# Reading a minibinder's interface with a Rho exchange factor

The starting design is a 67-residue, four-helix minibinder that lies against the strands and loops of its target, a Rho guanine nucleotide exchange factor from Clostridiaceae (possibly a single domain of it). All structures and binding outcomes here come from computation rather than experiment.

Target sequence: MKKDVIISIRGKQELGDPEADVIELTTAGRFYRRGRAYYVSYEESEMTGLLGTRTTLKVQPDTVSVIRTGLSPSQLVFERGKRHVTLYHTEYGSMEVAVSTERIEHALTDEGGTIEVRYAIEIDHVHAGINELSVSVRDA

Starting design: MSVAEMIRDFLLNYGKMGKEERKEKLREIVEKGKKEGKKSMLREFHKMLYDLFPLQLEYNEFFKDVN

Predicted starting complex, target first:
């Protein structure tokens, strides 16, 4: 199964400030199944600042991976109940980034559905925030 | 503070700042980085912000003319 879809992506960032931002983006993309994983894929735009980059969400039972290819490659892995640590070597120094996934919920079928992830970011053991990412997939 | 030190300080204090304070700091970092010819470092910083704090679209405005 592989089809054209409309993808709605909502991001919320909680930083202890009552002015938590909620941002929503809607874009056309592709939705397909390969084995037991679902894939939600779309092109980034000038609006997101990543023109020339394709973003793919790989959805497995306990894991959601955000894979970016093209001009701005990266990979972010959310694993239910796990803390993933990555050492970033940058022009401004090395930084240890930890992603702690608090919740993954998804309800996908060949008809589409939803993905929700809540996670915490730490940079060099300092709490940097809690993010919620919500994705809905429907027929084009 | 050097541009590199300002970037590290911003990231380490990200969760302690309000939205307007973050915007002001971003403006300062990017202006200093452009003045000092550090566009490569600024591009790397922008991508890290998007990687770690997705959909913060209003930060893109501060990085125009860097890419």
């Amino acid at each position: 199964m592989k089809k054209d879809v409309i993808i709605s992506i909502r991001g919320k960032q909680e930083l202890g400030d009552p002015e938590a931002d909620v941002i929503e983006l809607t874009t056309a993309g592709r939705f397909y199944r390969r084995g037991r994983a679902y894939y939600v894929s779309y092109e980034e735009s000038e609006m997101t600042g990543l023109l020339g980059t394709r973003t793919t969400l790989k959805v497995q039972p306990d894991t959601v991976s955000v894979i970016r290819t093209g001009l701005s490659p990266s990979q972010l892995v959310f694993e239910r109940g796990k803390r993933h640590v990555t050492l970033y070597h940058t022009e401004y120094g090395s930084m240890e980034v930890a992603v702690s996934t608090e919740r993954i919920e998804h309800a996908l079928t060949d008809e589409g559905g939803t993905i929700e992830v809540r996670y915490a970011i730490e940079i060099d053991h300092v709490h940097a925030g809690i993010n919620e990412l919500s994705v809905s997939v429907r027929d084009a | 503070m050097s541009v590199a030190e300002m970037i590290r300080d911003f990231l380490l204090n990200y969760g302690k700042m309000g939205k307007e304070e973050r915007k002001e700091k971003l403006r300062e970092i990017v202006e200093k980085g452009k003045k000092e010819g550090k566009k490569s470092m600024l591009r790397e910083f922008h991508k890290m912000l998007y990687d770690l704090f997705p959909l913060q679209l209003e930060y893109n405005e501060f990085f125009k003319d860097v890419n």

The binder's helix 1 rests on the target's Tyr92, Met95 and Ile123. Helix 3 runs from the target's Glu91 past Tyr88 and Ser72 to Arg68, and the following loop and helix 4 cover the target's Ile9, Ile23 and Leu25.

Each variant is built on and compared with the reference, the best design so far. Changed positions always belong to the binder, and the residues they touch to the target.

## Around the target's Tyr92 and Ile23

The binder's Met41 packs against Glu91 and Tyr92, with a backbone hydrogen bond to Glu91, and Phe45 also leans on Tyr92. Would the binder bind better or worse after M41F/F45L? Much worse, by prediction. Phe41 lies against Thr90 instead, Leu45 finds no lasting partner, and the binder's Ile7 leaves Tyr92. Uncovering that aromatic ring probably costs nonpolar packing, though either change could be responsible.

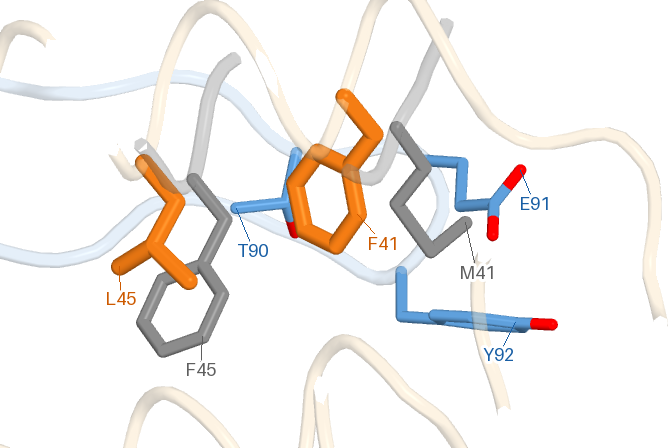
M41F/F45L near the target's Thr90, Glu91 and Tyr92, with old side chains gray, new ones orange and target residues blue. These views use one predicted model apiece and draw its polar contacts as dashes; the discussion ignores those that don't recur across predictions.

The binder's Arg8 grazes Tyr92 and Met95, Lys19 forms a salt bridge with Asp21, Leu57 packs on Ile23, Met47 and Thr48, and Glu58 sits near the like-charged Asp21. Would we regret ordering R8A/K19M/L57I/E58G? Probably, since predicted binding falls. Ala8, Met19 and Gly58 hardly reach the target, and Ile57 trades Met47 and Thr48 for Leu25. Losing the salt bridge and that packing may outweigh any relief from repulsion.

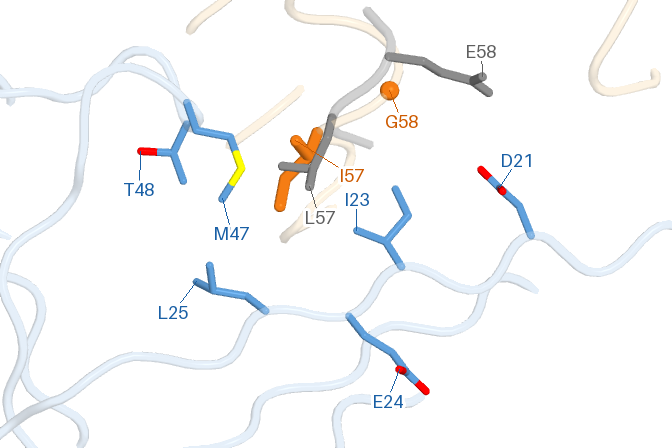
L57I/E58G beside the target's Asp21, Ile23, Leu25, Met47 and Thr48.

With the binder's Arg8 only brushing the target and Ser40 hydrogen-bonded to Glu91, would R8L/S40N make binding worse or better? Worse, the prediction says. Leu8 remains marginal, Asn40 fails to keep the bond, and the binder's Phe45 and Met48 come away from Tyr92. A looser hold on this target loop is a plausible cause.

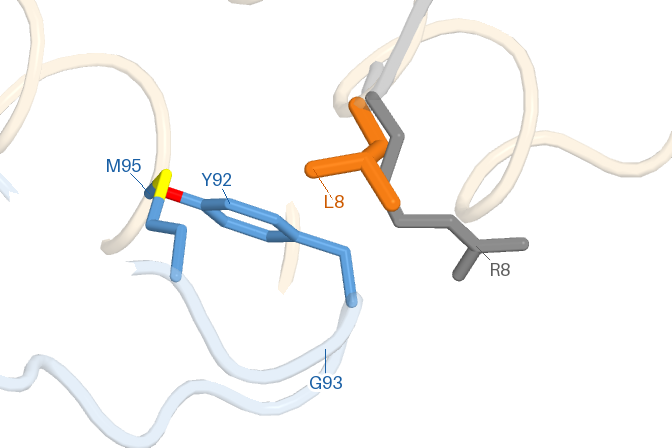
R8L near the target's Tyr92, Gly93 and Met95.

## Helix 3 at the target's Ser72 and Glu91

The binder's Lys47 rests on Ser72. Is K47Q positive, negative or null for predicted affinity? Positive, most likely. Gln47 keeps the packing and adds a hydrogen bond to Ser72, while the binder's Arg8 and Met48 settle onto Met95. A neutral amide seems to suit the serine hydroxyl better than a long, charged chain. This variant becomes the reference.

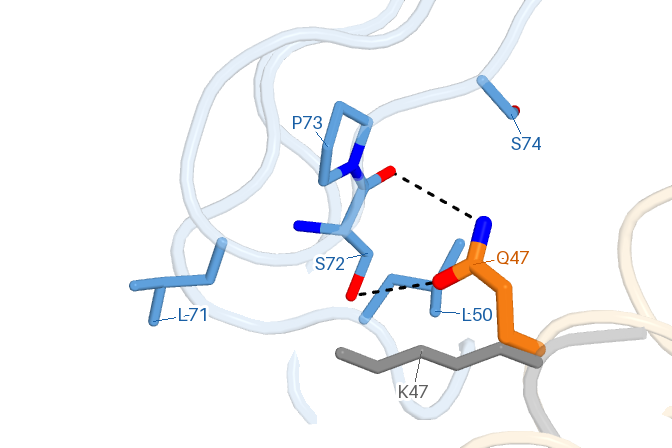
K47Q beside the target's Leu50, Ser72 and Pro73.

The binder's Met41 lies on Glu91 and Tyr92, and Gln47 now bonds to Ser72. Is M41L/Q47K predicted to improve on the reference? No, it is a long step backward. Leu41 keeps only Tyr92, from which the binder's Arg8 and Phe45 withdraw, and Lys47 bonds to the backbone of Pro73 instead. Undoing the previous gain presumably explains part of the drop, and branched leucine may fit less well than flexible methionine.

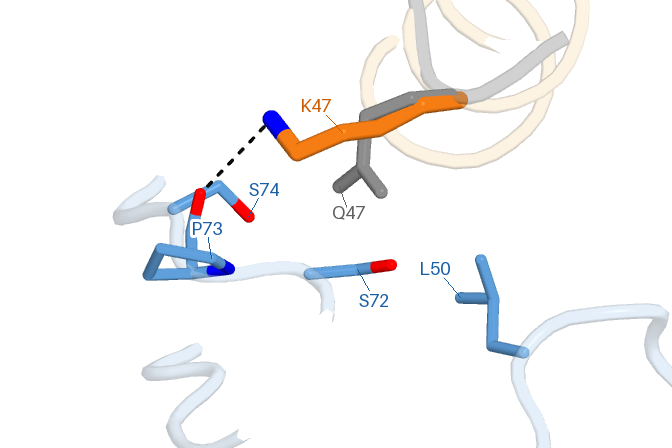
Q47K beside the target's Ser72, Pro73 and Ser74.

The binder's Gly15 lies just within reach of Leu15 and Ala128. Glu44 packs on Thr90 and bonds to Tyr92 and the backbone of Glu91, despite sharing the latter's charge. Should binding be better or worse after G15I/E44L? Far worse, according to the model. Ile15 packs on Leu15, Ala128 and Gly129, but Leu44 turns to Tyr88, and helix 1 loses contacts with Tyr92 and Met95. The missing polar bonds may matter, or the added bulk may displace helix 1.

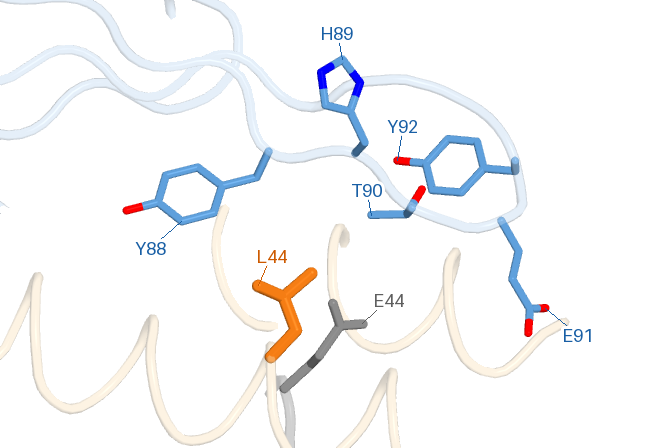
E44L near the target's Tyr88, Thr90, Glu91 and Tyr92.

The binder's Arg22 scarcely meets Leu15, while Gln47 holds Ser72. Is R22Q/Q47L an order we would regret? Probably, as computed binding weakens. Gln22 stays peripheral, and Leu47 packs on Leu50 and Ser72 without the hydrogen bond. This fits a preference for an amide at 47, although the two changes are not separated.

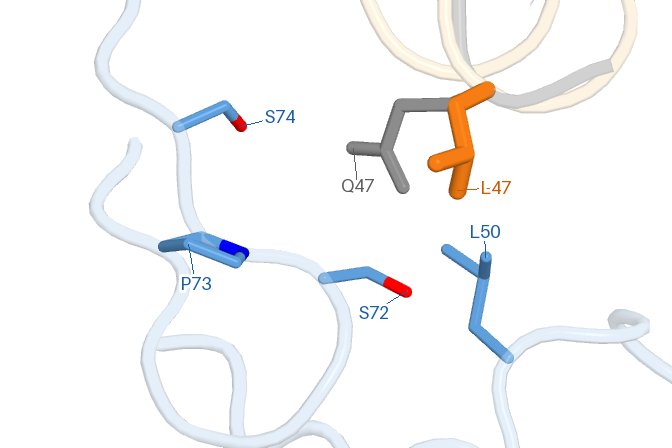
Q47L beside the target's Leu50 and Ser72.

## Helix 1 at the target's Met95 and Ile123

In the reference, the binder's Arg8 packs on Tyr92 and Met95, bonds to the backbone of Ser94 and pairs with Asp124. Tyr14 bonds to Gln13, Phe45 touches Tyr92, and Pro54 skims Tyr119 and Asn131. Hypothetically, would R8K/Y14G/F45V/P54R help or hurt? It is predicted to hurt badly. Lys8 keeps the salt bridge, but Gly14 and Val45 have no stable contacts, Arg54 only grazes the surface, and the binder shifts. Removing aromatic rings at both ends of the interface may unsettle the pose.

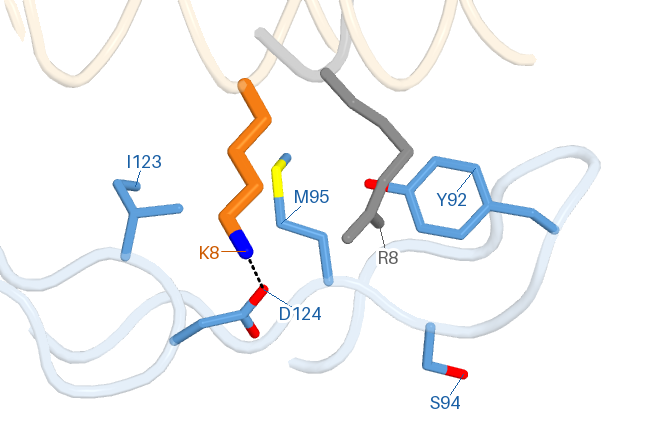
R8K among the target's Tyr92, Ser94, Met95, Ile123 and Asp124.

The binder's Leu12 packs on Met95, Ile123 and Asp124, while Asp51 forms a salt bridge with Arg68 and bonds to Ser74. How should L12A/D51R rate for predicted affinity? Negative, most likely. Ala12 hardly reaches Ile123, and the binder's Arg8 loses Asp124. Arg51 bonds to the backbone of Pro73 but brings positive charge near Arg68. Both lost packing and repulsion could contribute.

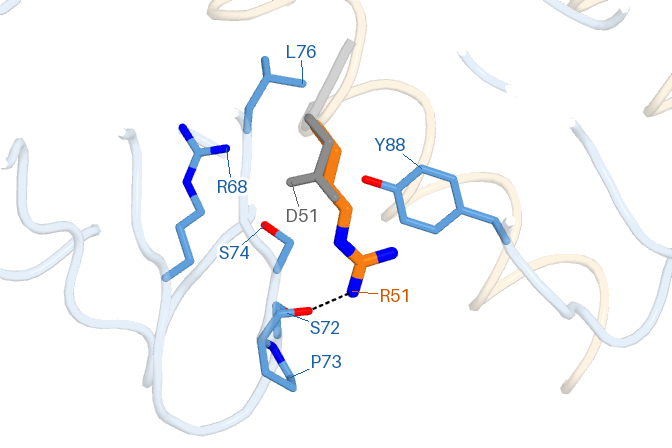
D51R near the target's Arg68, Pro73 and Ser74.

The binder's Leu12 covers that same patch around Ile123, and Met48 lies across Tyr88, Tyr92 and Met95. Is L12Q/M48H predicted to beat the reference? Yes, it is an improvement. Gln12 packs on Ile123 and Val126 and bonds to the backbone of Ile123. His48 packs on Tyr88 and Thr90 and bonds to Tyr92. Side chains that both pack and hydrogen-bond appear to suit these partly polar sites, though neither change can take sole credit. Both enter the reference.

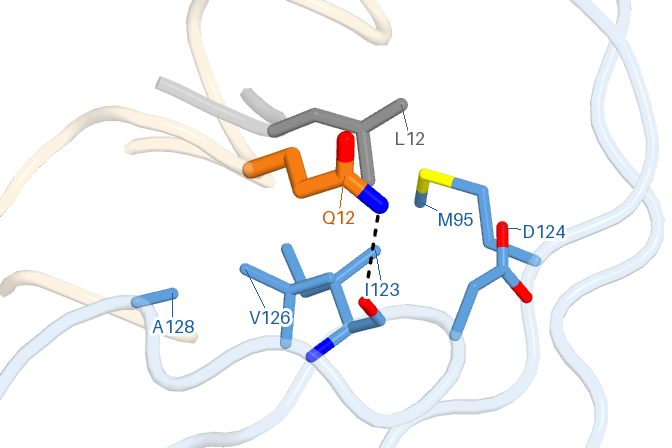
L12Q beside the target's Met95, Ile123, Asp124 and Val126.

## From helix 3 into the following loop

The binder's Arg8 now bonds to the backbone of Tyr92 and packs on Tyr92 and Met95. Leu55 nestles among Ile9, Arg10, Ile23 and Leu25, Gln56 touches Gln13, and Glu58 is near Asp21. Would binding be better or worse with R8E/L55R/Q56Y/E58M? Much worse, in the model. Glu8 keeps only its packing on Tyr92, Tyr56 barely reaches Thr48, and Met58 lies on Asp21 and Ile23. Arg55 swings out to pair with Asp21, probably a poor exchange for filling a largely hydrophobic patch.

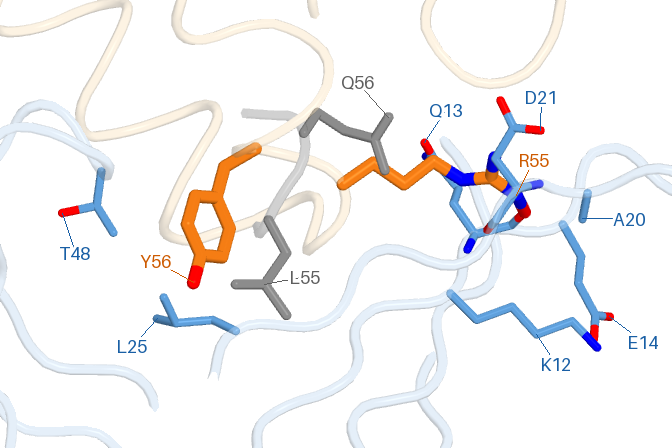
L55R/Q56Y near the target's Gln13, Asp21, Leu25 and Thr48.

The binder's Asp51 still pairs with Arg68 and bonds to Ser74. Would ordering D51E be a cause for regret? Not really, since predicted binding is about the same. The longer Glu51 gives up both partners and bonds to Tyr88, suggesting that the Arg68 salt bridge is replaceable. The reference keeps Asp51.

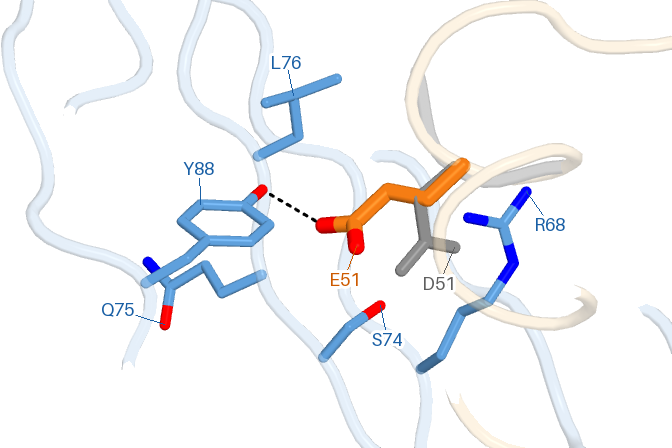
D51E among the target's Arg68, Ser74 and Tyr88.

Along the binder's helix 3, Glu44 touches Thr90 and bonds to the backbone of Glu91, His46 touches Gly49, and Asp51 holds Arg68 and Ser74. Leu52 packs on Tyr88, its backbone bonded to Asn131. Would E44D/H46Y/D51E/L52F make this binder worse or better? Better, by prediction.

Asp44 keeps the Glu91 backbone bond and packs on Tyr92. Tyr46 spreads over Thr48, Gly49 and Leu50, bonding to the backbone of Thr48, and Glu51 again bonds to Tyr88. Phe52 fills the space among Tyr88, Val97 and Ile121, its backbone now bonded to Tyr119. Since D51E alone is neutral, the gain probably involves the other changes, perhaps the broader packing of the new rings. All four are carried forward.

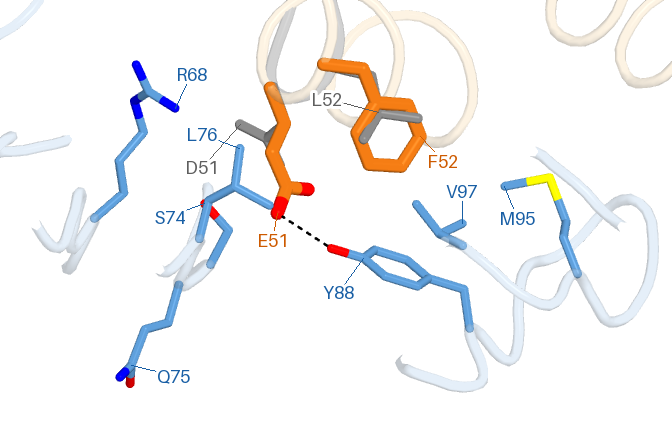
L52F/D51E near the target's Arg68, Ser74, Tyr88 and Val97.

The binder's Leu11 packs on Tyr92 and Met95, Ser40 bonds to Glu91, Tyr46 covers Thr48 through Leu50, and Glu51 bonds to Tyr88. Is L11T/S40A/Y46F/E51R positive, negative or null for affinity? The prediction is strongly negative. No reliable bound arrangement emerges, so contacts cannot explain the result. Arginine at 51 does, however, appear again in a losing variant.

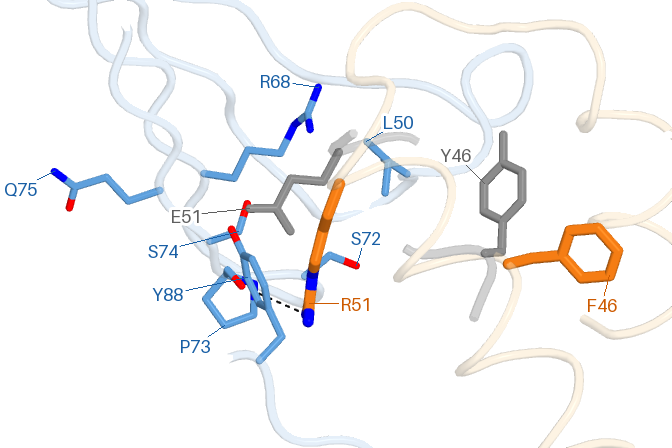
E51R/Y46F with the target's Leu50, Arg68, Ser74 and Tyr88.

The binder's Tyr46 holds the stretch from Thr48 to Leu50, while His48 packs on Tyr88 and Thr90 and bonds to Tyr92. Is Y46I/H48S a predicted improvement? No, it falls far behind. Ile46 makes no persistent contact, and Ser48 keeps the hydrogen bond but none of the packing. The bond alone seems insufficient once both rings are gone.

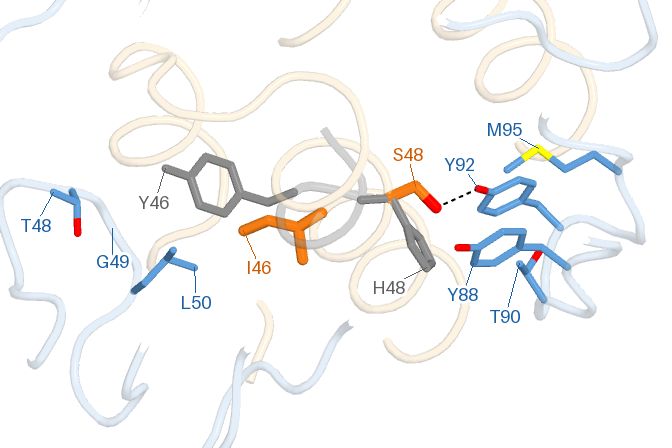
H48S/Y46I near the target's Thr48, Leu50, Tyr88, Thr90 and Tyr92.

## The edges at the target's Gln13 and Val126

The binder's Gln56 rests on Gln13. Would it bind better or worse after Q56K? Neither, as the prediction is similar. Lys56 bonds to the backbones of Lys12 and Gln13, but the binder's Tyr14 leaves Gln13 and its Lys19 loses Asp21. Gains and losses apparently cancel, and Gln56 stays.

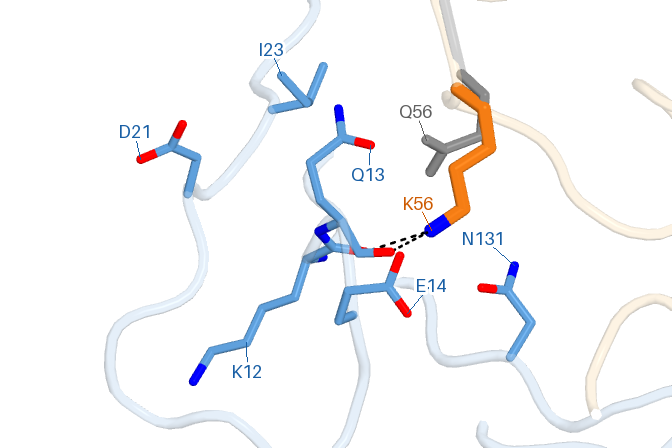
Q56K beside the target's Lys12, Gln13 and Asp21.

The binder's Gln12 bonds to the backbone of Ile123 and packs on Val126. Would we regret ordering Q12K? Not really, with computed binding essentially unchanged. Lys12 loses the bond but packs on Ile123 and Val126, so reach may matter more here than the hydrogen bond. The reference keeps Gln12.

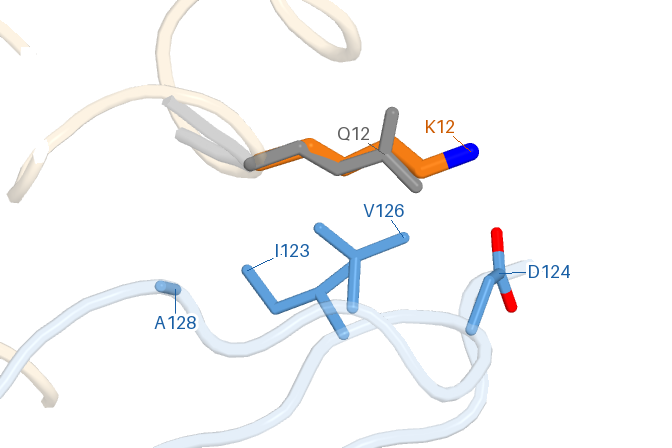
Q12K beside the target's Ile123 and Val126.

## What this target wants from a binder

The best design carries L12Q/E44D/H46Y/K47Q/M48H/D51E/L52F. It is predicted to bind far better than the start, with a confidently modelled interface.

Final design: MSVAEMIRDFLQNYGKMGKEERKEKLREIVEKGKKEGKKSMLRDFYQHLYEFFPLQLEYNEFFKDVN

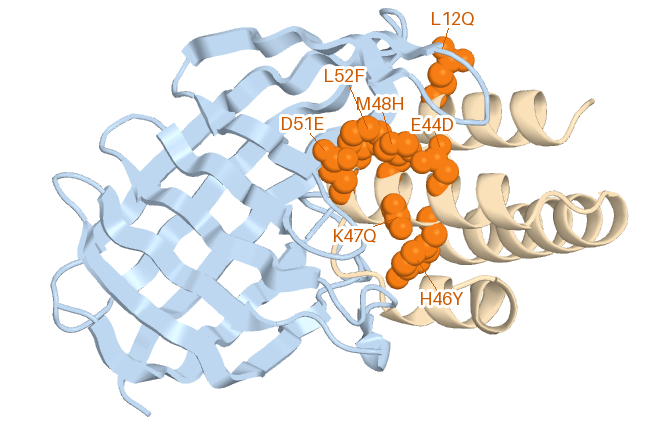
The final complex, with the target pale blue, the binder pale orange and side chains that differ from the start as orange spheres.

The predictions favor a binder whose helix 3 combines broad packing with well-placed hydrogen bonds. The clearest single preference is Gln47, an amide facing the target's Ser72. Support for the rest comes from combined changes: Tyr46 over the target's Thr48 to Leu50, His48 between its Tyr88 and Tyr92, and Phe52 against its Val97 and Ile121.

Around the target's Glu91 and Tyr92, the favored binder keeps Leu11, Ser40, Met41, Phe45 and an acidic residue at 44 that can bond to the backbone. At the other end, its Leu55 and Leu57 supply nonpolar cover around the target's Ile23. There is some freedom at binder position 51, which accepts aspartate or glutamate, and at 12 and 56, which accept glutamine or lysine.

The predictions argue against replacing the binder's rings at 45, 46 and 48 with smaller side chains, putting arginine at 51 or 55, or making 44 or 47 purely hydrophobic. New salt bridges and extra contacts do not, on their own, ensure stronger predicted binding.